Substitutions in a minibinder against Cas2

The target was the CRISPR-associated protein Cas2 from Gammaproteobacteria.

Target sequence: MNNLFISYDLNSPGQDYTKTHEAIKSLGDWAKVQKSLWYLKSQYSELQVKNTLWAAMDRNDSLIVVNATTNCAAWEGLAHPDVSQFIIDEWSK

Starting binder sequence: SGSIKLKNYSAAVLIEFARVLLGIRGYEKNKEEIAKYLRQIANASSDEEALKAIKELAEVVKN

The predicted pose of the binder on its target:
Amino acid sequence: MNNLFISYDLNSPGQDYTKTHEAIKSLGDWAKVQKSLWYLKSQYSELQVKNTLWAAMDRNDSLIVVNATTNCAAWEGLAHPDVSQFIIDEWSK
Amino acid sequence: SGSIKLKNYSAAVLIEFARVLLGIRGYEKNKEEIAKYLRQIANASSDEEALKAIKELAEVVKN
Repeated sequence: MNNLFISYDLNSPGQDYTKTHEAIKSLGDWAKVQKSLWYLKSQYSELQVKNTLWAAMDRNDSLIVVNATTNCAAWEGLAHPDVSQFIIDEWSK
Repeated sequence: SGSIKLKNYSAAVLIEFARVLLGIRGYEKNKEEIAKYLRQIANASSDEEALKAIKELAEVVKN
């Protein structure tokens, strides 16, 4: 089982996030820690959870899923693609 | 999109890092300063060192 933390930034005024919340709840045992921060205990990896949640989210949103069990993170929609590439490059050294 | 294997940071440090990354809005304006702190985080040898750099990054992206 993985101890996951899901952090997102929702950038569409009036958008209904019910689908995203239901997707989180469907993936395991959950707790809503803050408005945009959830804990999830799940059999699924950070990559699998990220993919499932991103399918339910808007292209203007951003999402990071942290796996505190494996010390991995996966993300979508960071505001600057150069940040994503820089992190990948720096951590691969 | 992307994914990485993070260092063995505590959950609290990992969460703080993730939240700061989500908030980066002015990368082009502050590119060198952001890169500086990202490198410090990548090369940090302890939770305390990593968290210090994460908080500095948070201050940079706040403006």

All structures and binding outcomes here were computed, and none was measured.

The first design changed binder Ile15 to Leu and Tyr27 to Gln, and was expected to bind less tightly than the starting sequence, the initial baseline. Ile15, in the first helix, had packed against target Phe5 and Leu37, and Tyr27, in the second, against target His80, Asp82 and Val83. The variant could not be placed reliably on the target, and the two effects could not be separated.

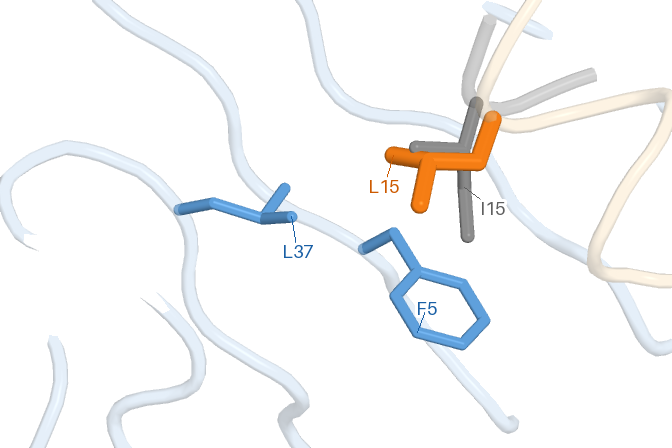
Ile15 to Leu near target Phe5 and Leu37, with the old side chain gray, the new one orange and target residues blue. These views use one predicted model apiece and draw its polar contacts as dashes; only those that persist from model to model count as bonds in the text.

With binder Arg39 changed to Tyr, predicted engagement persisted essentially unchanged. The arginine had rested on target Phe86 and Glu90 from the second helix, whereas tyrosine only grazed them, suggesting that this packing contributed little. Arg39 stayed.

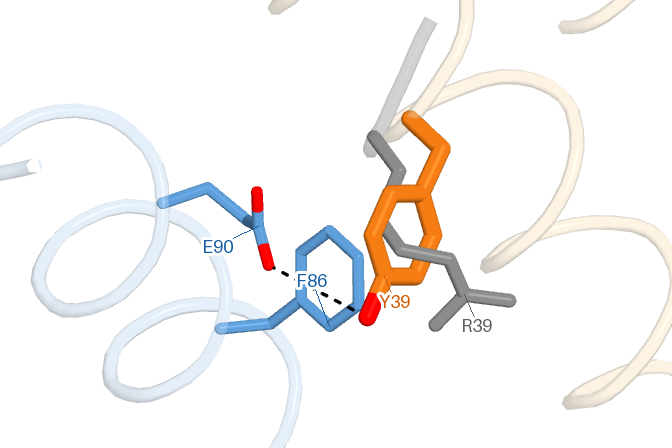
Arg39 to Tyr near target Phe86 and Glu90.

Changing Lys5 to Gln in the binder's strand gave a probably better binder, according to the prediction. Lysine had hydrogen-bonded to the backbone of target Thr70 and packed against Cys72. Glutamine gave up that packing but bonded to the backbones of both Thr70 and Asn71, which its neutral amide may have suited better. This design became the baseline.

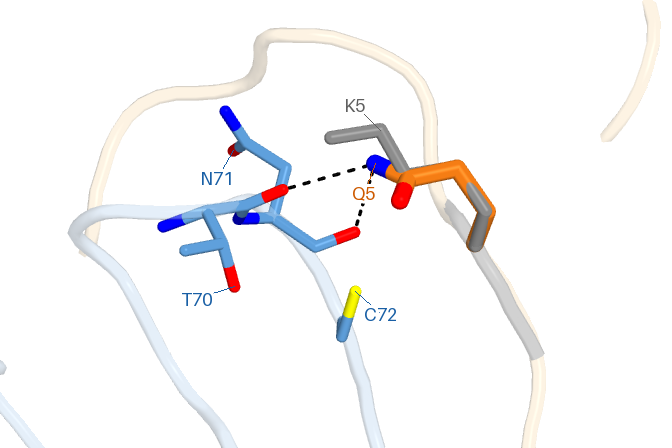
Lys5 to Gln near target Thr70, Asn71 and Cys72.

Once binder Ile15 was changed to Leu and Leu22 to Ala, the modelled interaction was undermined. No dependable pose emerged. Leu22, in the first helix, had lain across target Ser7, Tyr8, Ser62, Leu63 and Ile64, a surface alanine is probably too small to cover. However, Leu15 had now appeared in both weakened designs and might also have been responsible.

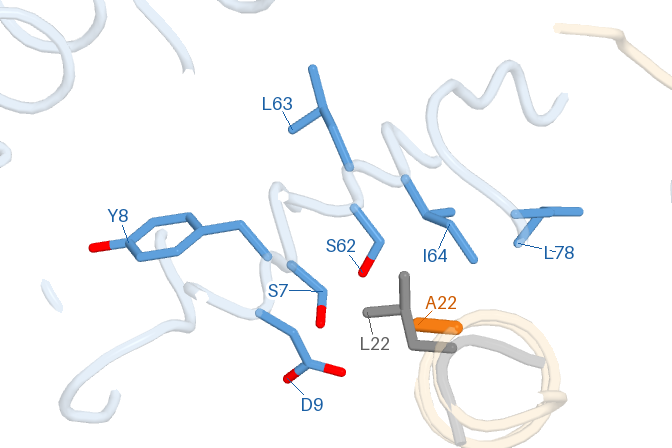
Leu22 to Ala near target Ser7, Tyr8, Ser62, Leu63 and Ile64.

The design changing binder Gln5 to His and Phe17 to Ala was predicted to bind less tightly than the baseline. It removed both the amide that bonded to target Thr70 and Asn71 and the first-helix ring that packed against target Trp91. Either loss could have mattered, and the complex was too uncertain to tell which.

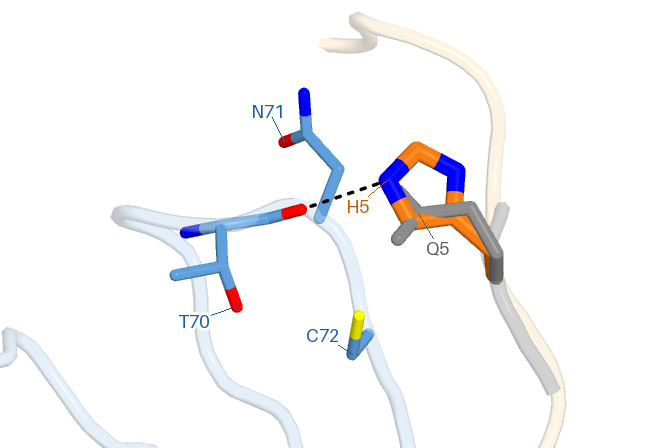
Gln5 to His near target Thr70, Asn71 and Cys72.

Computed engagement waned when Gly2, in the binder's strand, became Asp. Aspartate kept the backbone hydrogen bond to target Trp75 and added packing against it, but brought a negative charge close to target Glu76. Repulsion was a plausible cause, and binder Ser1 also lost contact with Glu76.

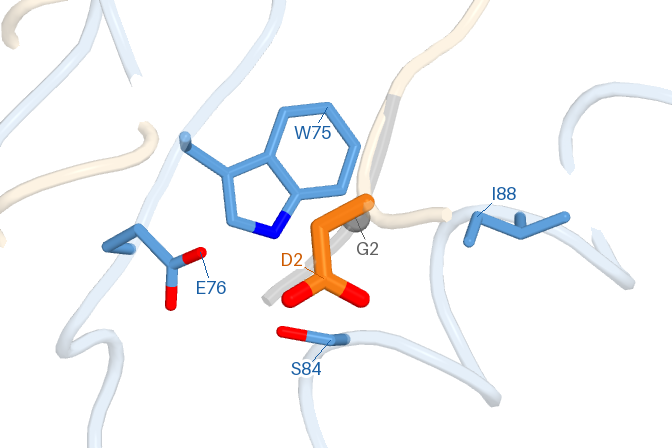
Gly2 to Asp near target Trp75 and Glu76.

The substitution of binder Leu6 to Met was predicted to be a likely improvement. In the loop after the strand, methionine preserved leucine's backbone bond to target Asn71 and its packing against Asn71 and Trp91, while also reaching Cys72 and Ala73. Its flexible, unbranched chain may have followed the target strand more closely. Binder Tyr27 and Lys31 also gained contact with target Phe86, although some packing elsewhere was lost. Met6 joined Gln5 in the baseline.

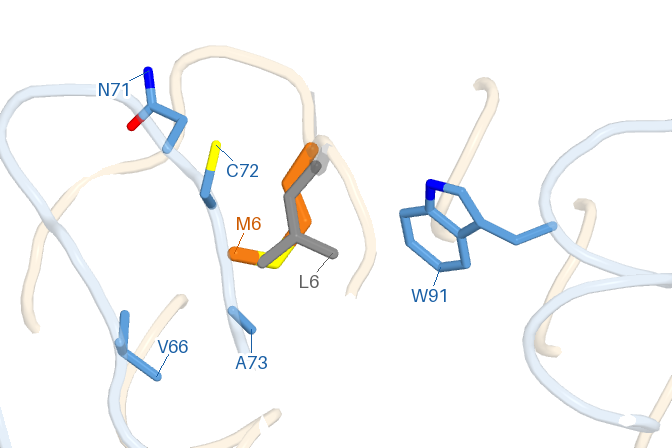
Leu6 to Met near target Asn71, Cys72, Ala73 and Trp91.

Once binder Ser1 was changed to Trp and Gly2 to Ile, the predicted interaction was severely weakened. Residue 1 moved from target Glu76 to Leu47. Ile2 packed against target Trp75, Ser84 and Ile88, but the backbone bond to Trp75 disappeared. The new packing apparently did not make up for disturbed strand pairing, though neither substitution could be blamed alone.

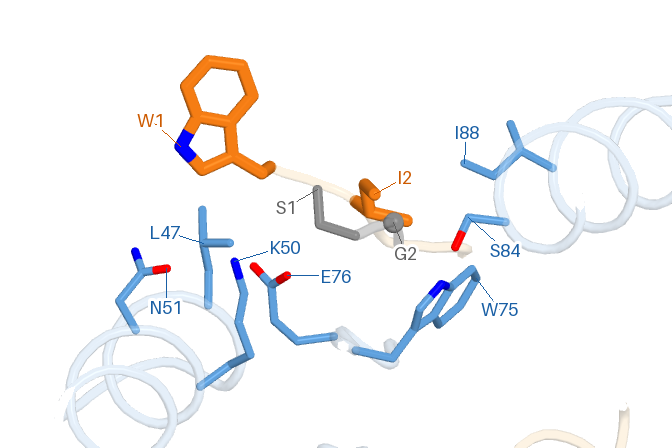
Ser1 to Trp and Gly2 to Ile near target Leu47, Trp75, Glu76, Ser84 and Ile88.

The design changing binder Gly2 to Trp and Ala35 to Arg was expected to bind more tightly than the baseline. Trp2 retained the backbone bond to target Trp75 and spread its ring over Trp75, Ser84, Gln85 and Ile88. Nearby, binder Ile4 gained packing against target Ile87 and Ile88, and Ser1 bonded to target Lys50. In the second helix, Arg35 kept alanine's contact with target Phe86 but not with Glu90. The contacts pointed toward Trp2, but the substitutions were tested together, and both entered the baseline.

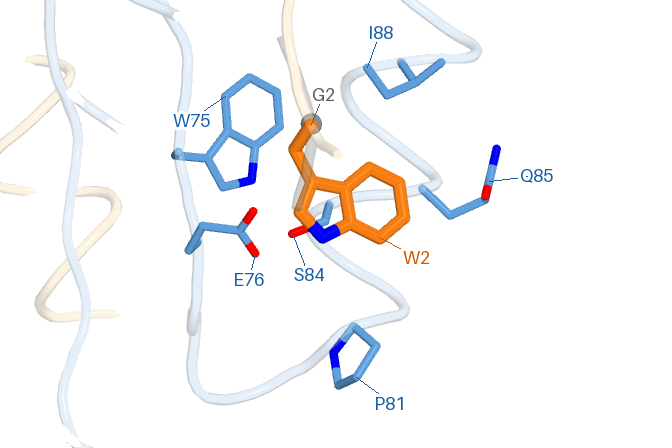
Gly2 to Trp near target Trp75, Ser84, Gln85 and Ile88.

Modelled engagement fell sharply with binder Leu22 changed to Tyr. Tyrosine formed hydrogen bonds to target Ser7 and the backbones of Ser7 and Tyr8, but lost leucine's contact with Leu63. It also pressed against target Asp9, whose salt bridge with binder Arg25 disappeared. The larger, more polar side chain probably fitted poorly where leucine had sat snugly.

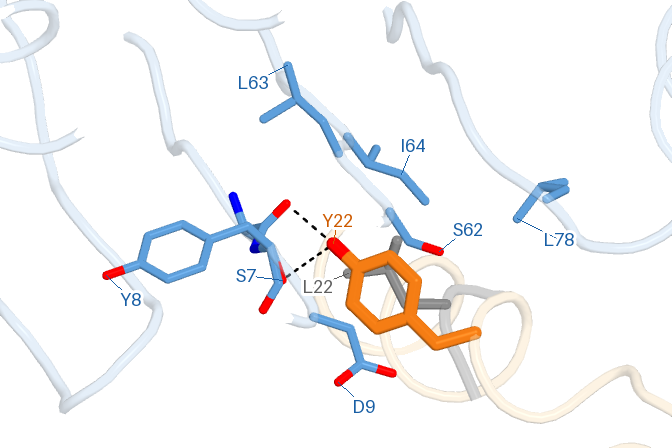
Leu22 to Tyr near target Ser7, Tyr8, Asp9, Leu63 and Ile64.

Changing binder Phe17 to Gly was computed to give a probably worse binder. Glycine made no lasting contact where the ring had met target Trp91, and binder Leu38 lost its packing against target Ile87. Lost aromatic contact, perhaps with a less stable helix, could explain this, consistent with the earlier design containing Ala17.

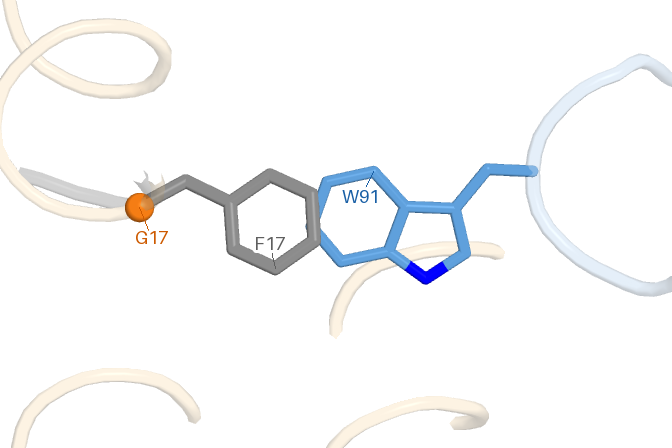
Phe17 to Gly near target Trp91.

Once binder Arg19 was changed to Asn, the predicted interaction was largely preserved. From the first helix, arginine had only brushed target Ser7, Gln34 and Leu37. Asparagine hydrogen-bonded to Ser7 without evident benefit, so Arg19 was retained.

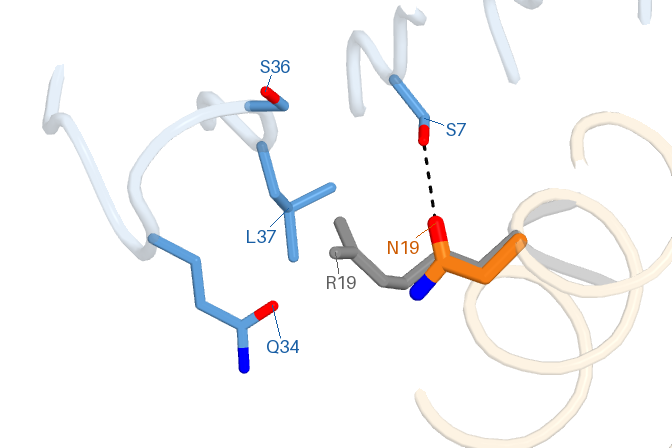
Arg19 to Asn near target Ser7, Gln34 and Leu37.

The binder variant Leu38 to Asn was expected to bind much less tightly than the baseline. Leucine had packed from the second helix against target Phe86 and Ile87, and no reliable pose was found without it. A polar amide was presumably a poor partner for these nonpolar side chains.

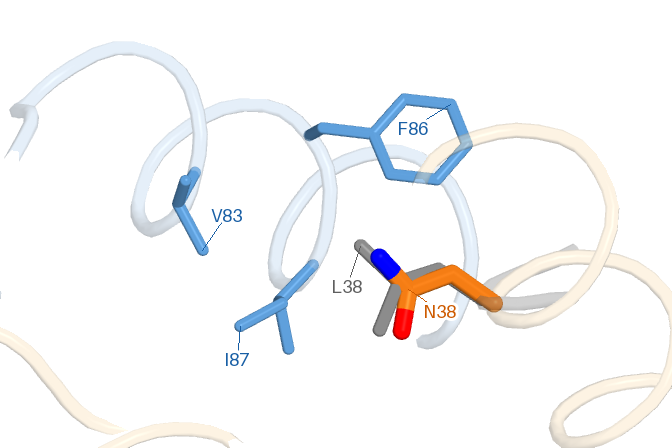
Leu38 to Asn near target Phe86 and Ile87.

Predicted engagement waned when binder Trp2 became Asn. Asparagine kept the backbone pairing and packing with target Trp75 and added a hydrogen bond to its backbone, but no longer reached Ser84, Gln85 or Ile88. Binder Ser1 and Ile4 also lost their contacts with target Lys50 and Ile88, respectively. Because Arg35 remained, this comparison supported a contribution from the tryptophan itself.

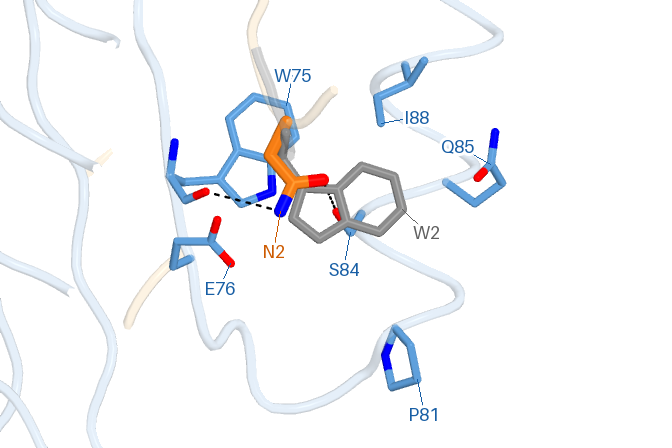
Trp2 to Asn near target Trp75, Ser84, Gln85 and Ile88.

Changing binder Leu38 to Glu gave what was probably a far worse binder in the calculations. Again the complex could not be modelled with confidence. Since charged and neutral polar replacements fared alike, the likely common cause was lost hydrophobic packing against target Phe86 and Ile87.

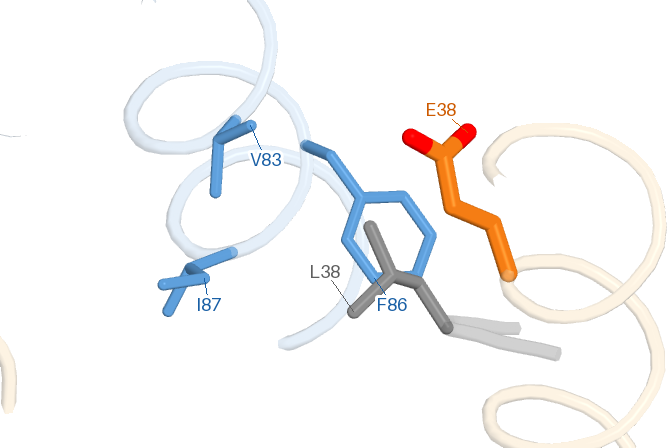
Leu38 to Glu near target Phe86 and Ile87.

Once binder Asn8 was changed to Asp and Gly23 to Ser, the modelled interaction remained about as strong as in the baseline. Loop residue 8 only skimmed target Asn71 in either form, and first-helix residue 23 had no persistent target contact before or after. Neither substitution was kept.

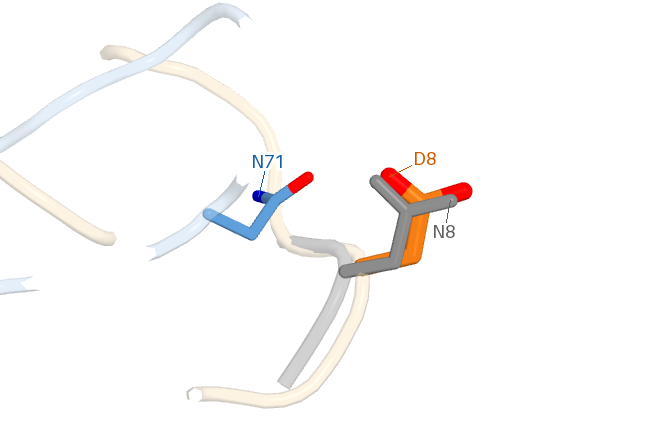
Asn8 to Asp near target Asn71.

The best design overall therefore carried Gly2 to Trp, Lys5 to Gln, Leu6 to Met and Ala35 to Arg. It had a confidently modelled interface and was predicted to bind far better than the starting sequence.

Final binder sequence: SWSIQMKNYSAAVLIEFARVLLGIRGYEKNKEEIRKYLRQIANASSDEEALKAIKELAEVVKN

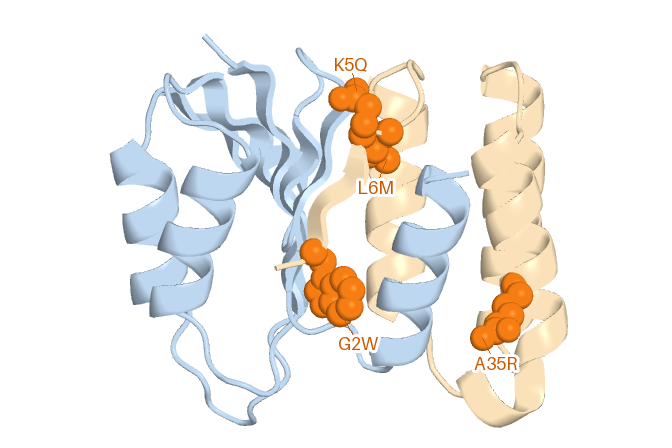
The final complex, with the target pale blue, the binder pale orange and the substituted side chains as orange spheres.

The predictions favored a binder strand paired with the target backbone at Asn71, Ala73 and Trp75. Along this stretch they favored a broad aromatic ring at binder position 2, an amide at 5 to meet the backbone of target Thr70 and Asn71, and a flexible nonpolar chain at 6. From the helices, they favored Phe17 against target Trp91, Leu22 against the patch around target Leu63 and Ile64, and Leu38 against target Phe86 and Ile87. Binder Ile15 and Tyr27 seemed prudent to keep, although neither was tested alone, while positions 8, 19, 23 and 39 tolerated the changes tried.

The predictions disfavored negative charge beside target Glu76, loss of the backbone bond to target Trp75, removal of the ring at binder position 17, tyrosine at 22 and polar side chains at 38. Additional hydrogen bonds did not compensate where well-fitted nonpolar packing was given up.